# Reading a Rieske protein surface through antibody mutations

The surface this antibody covers is built from two neighbouring loops and the strand edges beside them. It is rich in tryptophan, proline and small residues, with a few charged residues around the rim. The target is a Rieske (2Fe-2S) protein from Phycisphaerae, a class of bacteria. Structures and binding effects alike come from computation here; nobody has measured them.

Target sequence: MAWTSLCELNELNEGEGKYVEIGGFKLALFLHQGAVYTMDNYCPHAGGNLAAGWVHEGCAVCPWHAWPFRLDNGELRDSPGCKVTTYKTRVFKMEGKPELVQAELPMY

Starting antibody, heavy and light variable domains: VH: EVQLQESGPSLVKPSQTLSLTCSVTGDSSKYNLWSWIRKFPGNKLEYMGYILNSGSTYYHPSLKSRISITRDTSKNQYYLQLNSVTTEDTATYYCARKALHYWGQGTSVTVSS VL: DIVLTQSPATLSVTPGDSVSLSCRASQSIYEFLHWYQQKSHESPRLLIKYASTLESGIPSRFSGSGSGTDFTLSINSVETEDFGMYFCQQQKGRLATFGGGTKLEIK

Co-folded model of the target and the binder:
């Protein structure tokens, strides 16, 4: 597991998703109430692009059928047996430099 | 099977407000997203925006000062309102349930004095 | 806005021919490109999702390829029911944009 820089924090907008590809990972990033969340991009329902979705009531909402996956654990709100993998996420701050969004990803 | 039908005036004068209705029958999931798309003369398509069952909306940035998408849940109807139209708003207007699967037949609107 | 450019604008063929339709994006849209067919007086019909995944119920003579900025829809052995308009659509984010279309017509 290693902290990997995904984007600058200023590239994210509140309640919107952003798609990032890095190291073979296809990820959806969300900014919600000052916190950043990272999950696998593809909705397990029909393969929808979660990064094209939005945040509603603490969930990433898939744009295809509006399925809501909890930002904190990736579980479908109304059906906990359906889940998207999430990753530990942080904002990395250095004086005088743009803040970076980082996620803890497997080494490969 | 979901069926979508657009209705409204076929002729609107410049500077007026264009108002269209999308009537939906069949399957209506609580997680649905309802879109409006228009097709200009010459086959150019423009995604105008959407409304969710929750009432939340998203609008094309170039339209957001003029567009309103609303819903009447008691009638299972979705509405497009476009203010201050010009001849450049002449198009066939479609409603769609999520952009990929279910489109209405379209309704032709001409903006002319 | 992400601009999608389709070519050619019109493609005239005889049934049985194999054809390729092009869609080019103004910036990378990864694999987030979809293909639709629209025949006269019909609603648009999804053919290919995410550049290359065939939608359920679509004949296997249709296929898609590409990623990033250059995408192709291929029809192997065109049938008479295939004539009509074809357009690509991207949704990398919340704003969808469409190509200008290719008309597939009988020679």
């Amino acid at each position: 597991m290693a902290w990997t820089s995904l984007c600058e924090l200023n590239e994210l907008n509140e309640g919107e998703g952003k798609y990032v590809e890095i190291g073979g990972f296809k990820l959806a990033l969300f900014l919600h109430q000052g916190a950043v969340y990272t999950m696998d991009n593809y909705c397990p329902h029909a393969g929808g692009n979660l990064a094209a979705g939005w945040v509603h009531e603490g969930c990433a909402v898939c744009p295809w059928h509006a399925w809501p996956f909890r930002l904190d654990n990736g579980e479908l709100r109304d059906s906990p047996g359906c889940k998207v993998t999430t990753y530990k996420t942080r904002v990395f701050k250095m004086e005088g430099k743009p803040e970076l969004v980082q996620a803890e990803l497997p080494m490969y | 099977e979901v069926q979508l039908q657009e209705s409204g005036p076929s002729l609107v004068k410049p500077s007026q407000t264009l108002s269209l209705t999308c009537s939906v029958t069949g399957d209506s999931s609580k997680y649905n997203l309802w879109s409006w798309i228009r097709k200009f003369p010459g086959n150019k398509l423009e995604y105008m925006g959407y409304i969710l069952n929750s009432g939340s909306t998203y609008y094309h940035p170039s339209l957001k000062s003029r567009i309103s998408i609303t819903r009447d849940t008691s009638k299972n109807q979705y509405y497009l309102q476009l203010n201050s139209v010009t001849t450049e708003d002449t198009a066939t207007y479609y409603c769609a349930r999520k952009a990929l699967h279910y489109w209405g037949q379209g309704t032709s609107v001409t903006v002319s004095s | 806005d992400i601009v999608l450019t389709q070519s050619p604008a019109t493609l005239s063929v005889t049934p049985g021919d194999s054809v390729s339709l092009s869609c080019r994006a103004s910036q990378s849209i990864y694999e987030f490109l979809h293909w639709y067919q629209q025949k006269s007086h019909e609603s648009p019909r999804l053919l290919i999702k995410y550049a290359s995944t065939l939608e359920s119920g679509i004949p296997s003579r249709f296929s898609g390829s590409g990623s990033g900025t250059d995408f192709t829809l291929s029809i192997n052995s065109v049938e008479t029911e295939d004539f009509g308009m074809y357009f690509c659509q991207q949704q990398k984010g919340r704003l969808a944009t469409f190509g200008g279309g290719t008309k597939l017509e009988i020679k």

H: and L: mark the antibody's heavy and light chains, and residues without a prefix belong to the target. Numbering is sequential along each chain. The heavy chain sits over Trp54, the Pro63–His65 loop and Ala66–Pro68. The light chain covers Tyr19, Glu21, Lys26 and the Tyr42–Asn49 stretch, and also reaches Trp54. Each trial changes the parent sequence, meaning the best design so far.

## Trial 1: H:Lys30→Glu, H:Leu33→Ile, L:Phe32→Gly, L:Lys92→Arg

In the parent sequence, H:Lys30 (CDR-H1) forms a salt bridge with Asp78, and H:Leu33 rests on Trp54. L:Phe32 (CDR-L1) packs against Tyr19, Tyr42 and Asn49, while L:Lys92 (CDR-L3) hydrogen-bonds to Asn49 through its own backbone.

This four-mutation variant is predicted to be strongly affinity-lowering, so the parent stays. The model gives no reliable placement for the new side chains. Glutamate facing Asp78 and a lost aromatic ring are both plausible causes, but the trial cannot separate them.

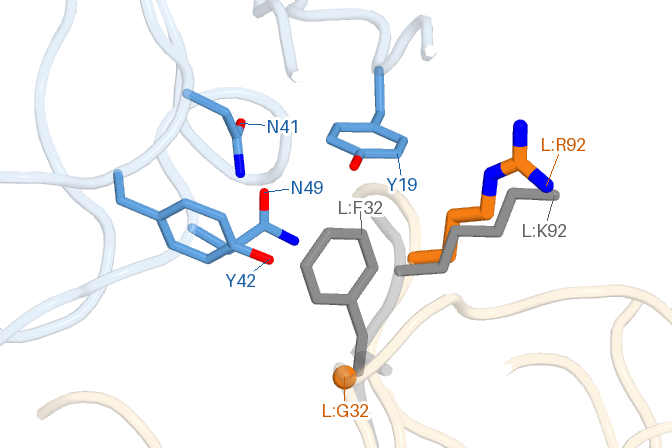
L:Lys92→Arg and L:Phe32→Gly near Tyr19, Asn41, Tyr42 and Asn49, with the variant laid onto the earlier design's pose; old side chains are gray, new ones orange and target residues blue. Here and below, any dashes link polar atoms that lie close in one sampled model; the description keeps to bonds found in a majority of the models.

## Trial 2: L:Glu31→Ser

L:Glu31 (CDR-L1) forms a salt bridge with Lys26 and a hydrogen bond to Tyr42, but it also sits close to Glu21, which carries the same charge.

The L:Glu31→Ser variant is expected to keep about the same affinity as the parent sequence, which is retained. Serine makes no lasting contact with the target. Perhaps the attraction to Lys26 is largely offset by repulsion from Glu21, so losing both costs little.

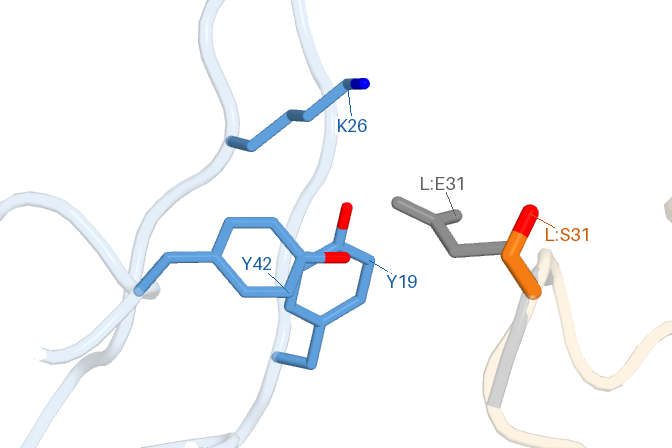
L:Glu31→Ser, with Tyr19, Lys26 and Tyr42.

## Trial 3: H:Leu52→Asp, L:Arg94→Tyr

Both original residues touch Trp54: H:Leu52 from CDR-H2 and L:Arg94 from CDR-L3. The arginine also pairs with Glu16.

The model gives reason to expect much weaker binding from this pair, and the parent stays. Neither new side chain is placed with confidence. A charged aspartate suits a greasy tryptophan poorly, and tyrosine cannot replace arginine's charge, though the two effects remain entangled.

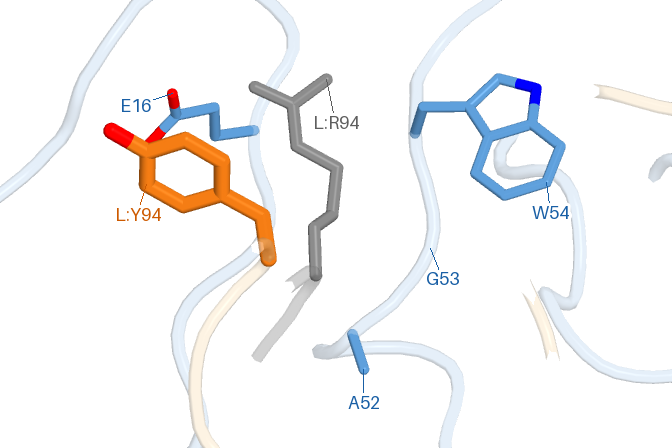
L:Arg94→Tyr, with Glu16, Ala52, Gly53 and Trp54.

## Trial 4: L:Tyr30→Glu, L:Glu31→Asp, L:Phe32→Tyr, L:Arg94→Pro

Three neighbours in CDR-L1 change along with one CDR-L3 residue. L:Tyr30 packs on Tyr19; L:Glu31 contacts Lys26 and Tyr42; L:Phe32 fills the space between Tyr19, Tyr42 and Asn49; L:Arg94 reaches Glu16 and Trp54.

The combination is predicted to be heavily affinity-lowering, and the parent is kept. No trustworthy arrangement emerges for the replacements. Adding negative charge near Glu21 while removing a positive charge near Glu16 may hurt, but the blame cannot be divided here.

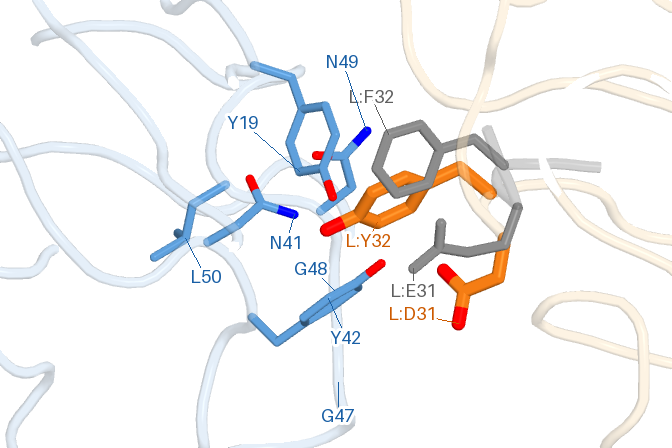
L:Phe32→Tyr and L:Glu31→Asp near Tyr19, Asn41, Tyr42, Gly47, Gly48, Asn49 and Leu50, with the variant laid onto the earlier design's pose.

## Trial 5: L:Arg94→Pro

This is one mutation from the previous set, now alone. L:Arg94 still has its salt bridge with Glu16 and its packing on Trp54.

The L:Arg94→Pro variant is predicted to lose a great deal of affinity, so the parent stays. The proline's position is too uncertain to interpret. Proline has neither the charge for Glu16 nor arginine's long side chain, which is a likely reason. This change alone is enough for a large predicted loss.

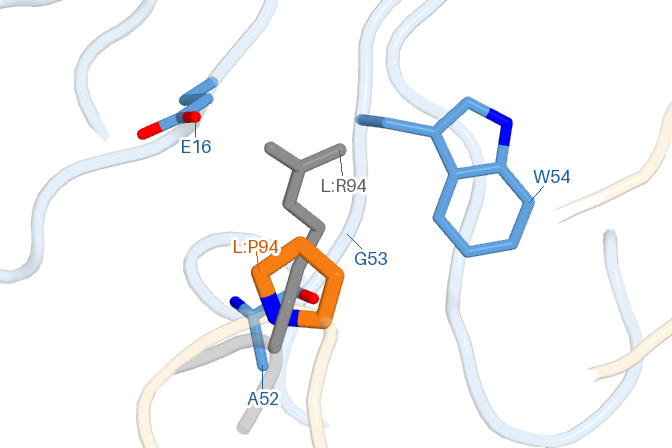
L:Arg94→Pro, with Glu16, Ala52, Gly53 and Trp54.

## Trial 6: H:Leu33→Gln, H:Tyr50→Phe, H:Lys98→Phe, L:Glu31→Ile

H:Leu33 and H:Tyr50 both pack on Trp54. H:Lys98 (CDR-H3) lies against Trp64 and His65 and hydrogen-bonds to His65. L:Glu31 keeps its mixed charged surroundings.

There is reason to expect weaker binding from this set, by a clear margin in the computation, and the parent remains. The new contacts cannot be read with confidence. Polar glutamine beside Trp54 and the loss of lysine's hydrogen bond are candidate causes, not isolated ones.

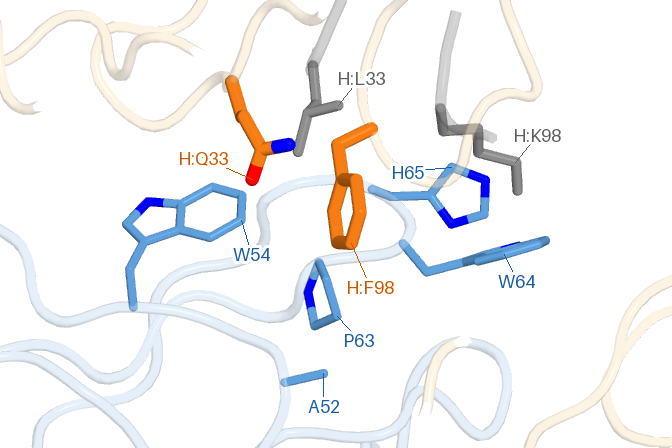
H:Lys98→Phe and H:Leu33→Gln, with Ala52, Trp54, Pro63, Trp64 and His65.

## Trial 7: H:Ala99→Pro

H:Ala99, in CDR-H3, has no lasting contact with the target in the parent sequence.

The H:Ala99→Pro variant is predicted to be affinity-enhancing, and it becomes the new parent. The proline packs on Trp64 and His65, while H:Lys98 loses its packing on His65 and L:Tyr50 loses its contact with Gly48. The larger nonpolar side chain probably more than repays those losses.

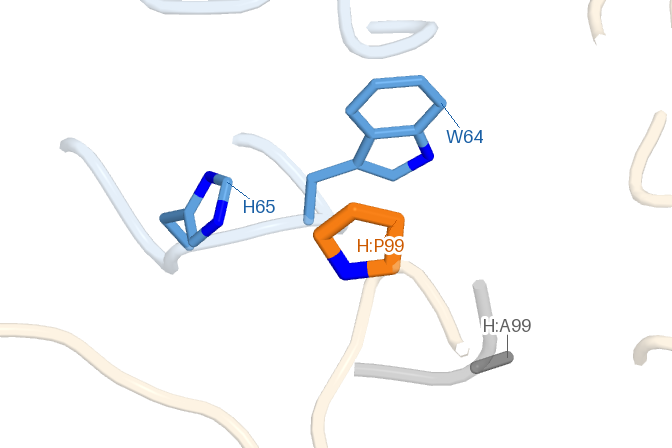
H:Ala99→Pro, with Trp64 and His65, the old binder laid onto the new pose.

## Trial 8: H:Tyr50→Met

H:Tyr50, in CDR-H2, packs on Trp54.

The H:Tyr50→Met variant is expected to match the parent's affinity closely, so the parent is kept. Methionine also packs on Trp54. Nearby, H:Ser54 gains packing and a hydrogen bond with His56, and L:Arg94 gains contact with Glu16. One large nonpolar side chain seems able to stand in for the aromatic ring, and the extra contacts bring no predicted advantage.

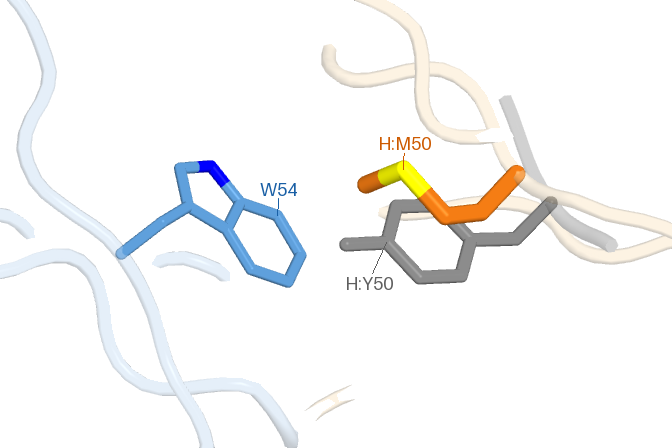
H:Tyr50→Met, with Trp54.

## Trial 9: H:Pro99→Ile, L:Phe32→Ile

H:Pro99 packs on Trp64 and His65; L:Phe32 packs on Tyr19, Tyr42 and Asn49.

There is reason to expect far weaker binding from this pair, and the parent stays. The modelled antibody shifts on the target: H:Ile99 now touches Trp54 and Pro63, and L:Ile32 touches Ala52 and Pro63. H:Tyr50 gains contacts with His56, but H:Leu52 loses Trp54 and H:Lys98 loses Trp64. Isoleucine has no aromatic ring to offer Tyr19 and Tyr42, which may contribute.

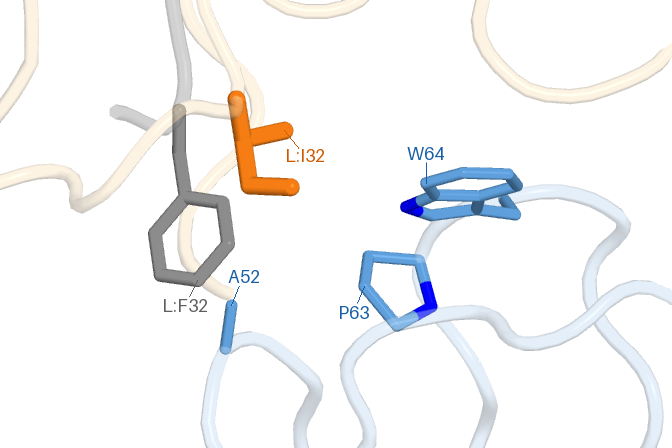
L:Phe32→Ile, with Ala52, Pro63 and Trp64, the old binder laid onto the new pose.

## Trial 10: H:Leu33→Thr, H:Lys98→Gln, L:Tyr50→Phe, L:Lys92→Asp

H:Leu33 now packs on Trp54 and Pro63, and H:Lys98 on Trp64. L:Tyr50 (CDR-L2) packs on Tyr42, Gly47 and Trp64, and its side chain hydrogen-bonds to the backbone of Gly47 and Asn49. L:Lys92 makes only light contact around Asn49, Ala51 and Ala52.

The set is predicted to be severely affinity-lowering, and the parent is retained. The model does not settle the new side chains. Phenylalanine lacks the hydroxyl of L:Tyr50 and so cannot keep its hydrogen bonds, one likely contributor among four.

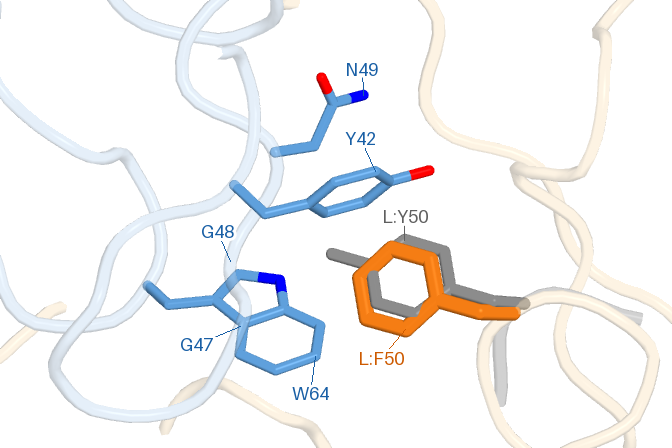
L:Tyr50→Phe, with Tyr42, Gly47, Gly48, Asn49 and Trp64.

## Trial 11: H:Tyr31→Arg, H:Leu33→Ile, H:Lys98→Arg, L:Gln91→Ala

H:Tyr31 packs on Ala66, Trp67 and Pro68; H:Leu33 on Trp54 and Pro63; H:Lys98 on Trp64. L:Gln91 uses its own backbone to hydrogen-bond with Asn49.

This variant is predicted to gain a large amount of affinity, and all four mutations carry forward. H:Arg31 stays on Trp67 and Pro68, H:Ile33 contacts Pro63, Trp64 and Ala66, and H:Arg98 keeps Trp64 while hydrogen-bonding to the backbone of Pro63. L:Ala91 keeps its backbone bond, but H:Pro99 loses His65. The new hydrogen bond may help, though credit belongs to the group.

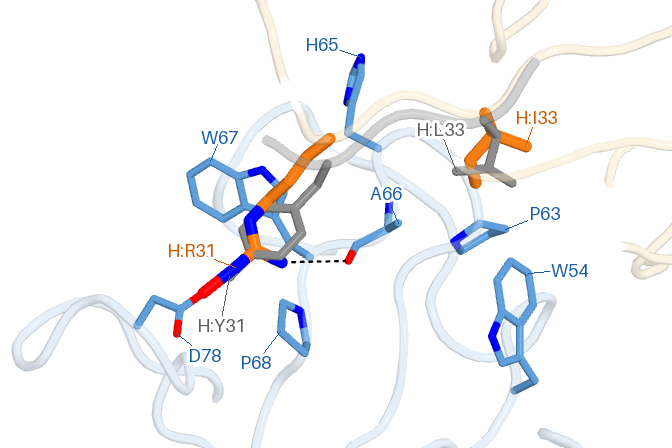
H:Tyr31→Arg and H:Leu33→Ile, with Trp54, Pro63, His65, Ala66, Trp67, Pro68 and Asp78.

## Trial 12: H:Ile33→Leu, L:Gly93→Asp

H:Ile33 packs on Pro63, Trp64 and Ala66. L:Gly93, in CDR-L3, only grazes Ala52.

There is reason to expect much weaker binding from this pair in the model, so the parent stays. Yet H:Leu33 touches more residues, adding Trp54 and His65, and L:Asp93 still only grazes Ala52. L:Tyr50 gains a hydrogen bond to Trp64, and L:Arg94 a salt bridge with Glu16. These contacts do not explain the predicted loss.

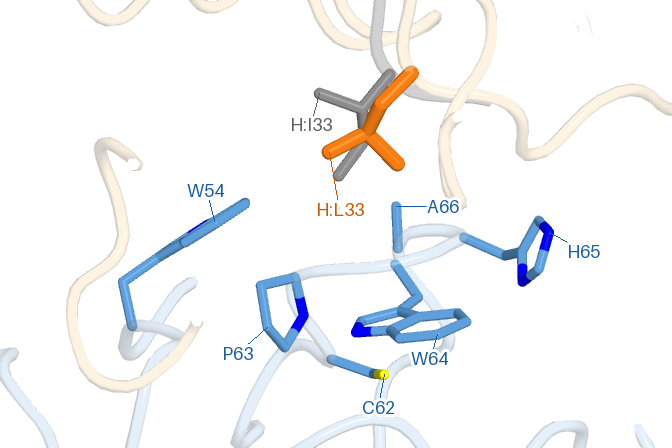
H:Ile33→Leu, with Trp54, Cys62, Pro63, Trp64, His65 and Ala66.

## Trial 13: L:Phe32→Val

L:Phe32 still packs on Tyr19, Tyr42 and Asn49, and here it changes alone.

The L:Phe32→Val variant is predicted to be strongly affinity-lowering, and the parent is kept. Valine has no dependable modelled position. It is smaller and lacks an aromatic ring, so it probably fills this site poorly.

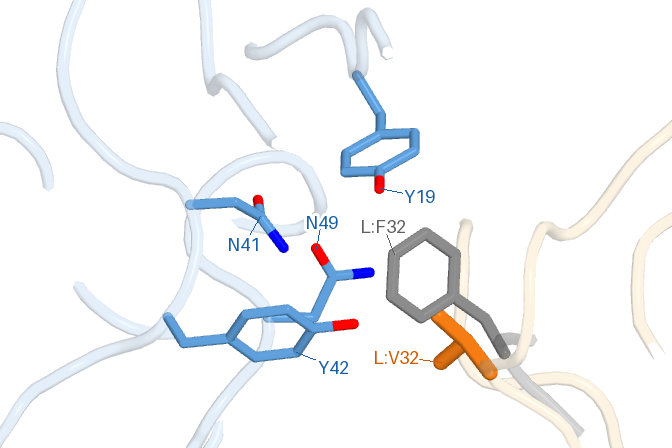
L:Phe32→Val near Tyr19, Asn41, Tyr42 and Asn49, with the variant laid onto the earlier design's pose.

## Trial 14: L:Phe32→Tyr

The same phenylalanine, with the same three neighbours, now gains a hydroxyl group.

The L:Phe32→Tyr variant is predicted to lose much of the parent's affinity, so the parent stays. Its contacts cannot be assigned reliably. Since the ring is retained, the added polar group may be what this packed site tolerates badly.

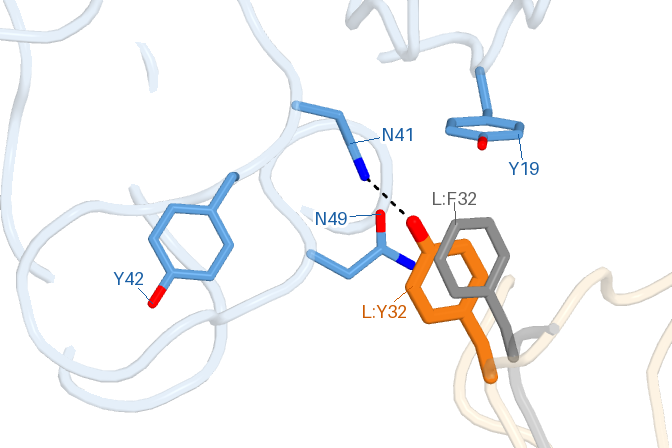
L:Phe32→Tyr, with Tyr19, Asn41, Tyr42 and Asn49.

## Trial 15: H:Asn53→Asp, L:Glu55→Leu

H:Asn53 (CDR-H2) and L:Glu55 (CDR-L2) both lack steady contact with the target.

There is reason to expect stronger binding from this pair, according to the model, and both mutations enter the new parent. Neither H:Asp53 nor L:Leu55 gains a steady contact, so the interface does not explain the improvement or show which mutation matters.

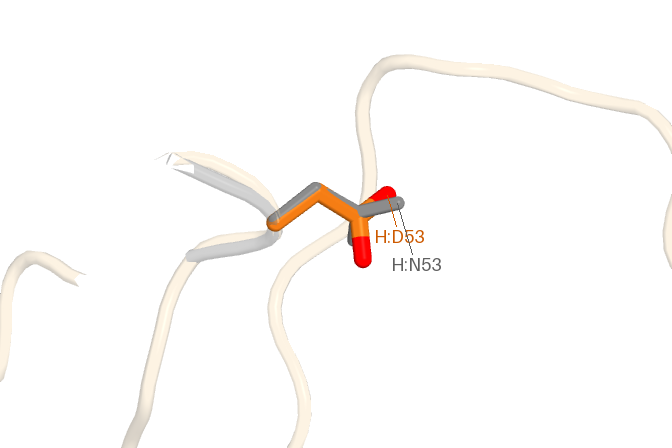
H:Asn53→Asp, with no target residue close enough to be drawn.

## Trial 16: H:Asn32→Phe, L:Lys49→Ile

H:Asn32 (CDR-H1) brushes His65, while L:Lys49, a framework residue, lies at the margin near Ala46 and Trp64.

The pair is predicted to be sharply affinity-lowering, and the parent stays. H:Phe32 packs on His65, but L:Ile49 keeps only a faint touch on Trp64, and H:Leu52 loses Ala66. The bulkier phenylalanine may disturb its surroundings, though the trial does not isolate it.

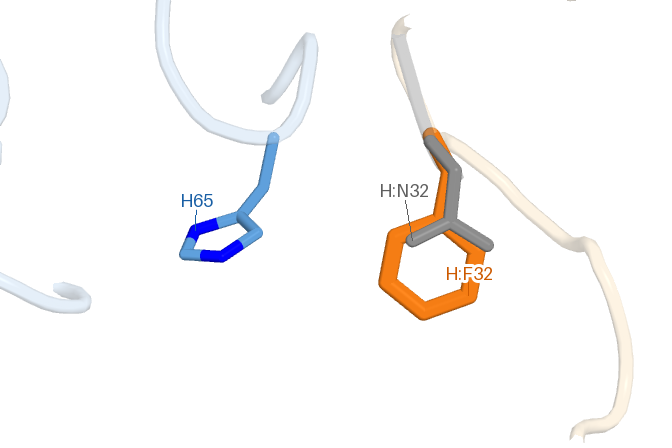
H:Asn32→Phe, with His65.

## The final design

The best design is the parent from trial 15, predicted to bind far more strongly than the start. It carries H:Tyr31→Arg, H:Leu33→Ile, H:Asn53→Asp, H:Lys98→Arg, H:Ala99→Pro, L:Glu55→Leu and L:Gln91→Ala.

Final sequence: VH: EVQLQESGPSLVKPSQTLSLTCSVTGDSSKRNIWSWIRKFPGNKLEYMGYILDSGSTYYHPSLKSRISITRDTSKNQYYLQLNSVTTEDTATYYCARRPLHYWGQGTSVTVSS VL: DIVLTQSPATLSVTPGDSVSLSCRASQSIYEFLHWYQQKSHESPRLLIKYASTLLSGIPSRFSGSGSGTDFTLSINSVETEDFGMYFCQQAKGRLATFGGGTKLEIK

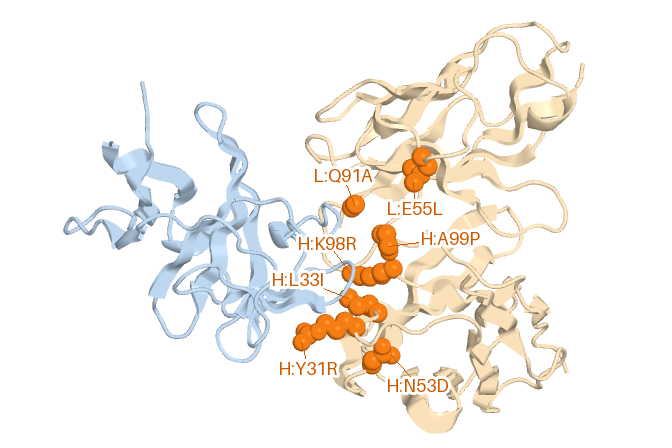
The whole final complex, target pale blue and binder pale orange, with side chains that differ from the start shown as orange spheres.

## What this target wants from a binder

The predictions favor a phenylalanine at L:32 against Tyr19, Tyr42 and Asn49. Valine and tyrosine each fail there alone in the model, so both the ring and its nonpolar character seem to matter. They also favor arginine at L:94 by Trp54; proline alone is costly.

Around Trp54, H:50 accepts tyrosine or methionine, while leucine at H:52 is the safer choice, since aspartate was tried only within a losing pair. Proline at H:99 gains contact with Trp64 and is the clearest single improvement. Arginine at H:31 and H:98 and isoleucine at H:33 belong to a favorable group, so their separate values are unknown.

At L:50, tyrosine supplies hydrogen bonds to the Gly47 and Asn49 backbone that phenylalanine cannot. Position L:91 bonds through its own backbone, which alanine preserves, and L:31 tolerates serine. Avoid shrinking or adding polarity at L:32, and be wary of acidic residues at H:30, H:52 and L:30, where the evidence comes only from combinations. Finally, contacts alone are an incomplete guide: trials 12 and 15 move in directions that they do not explain.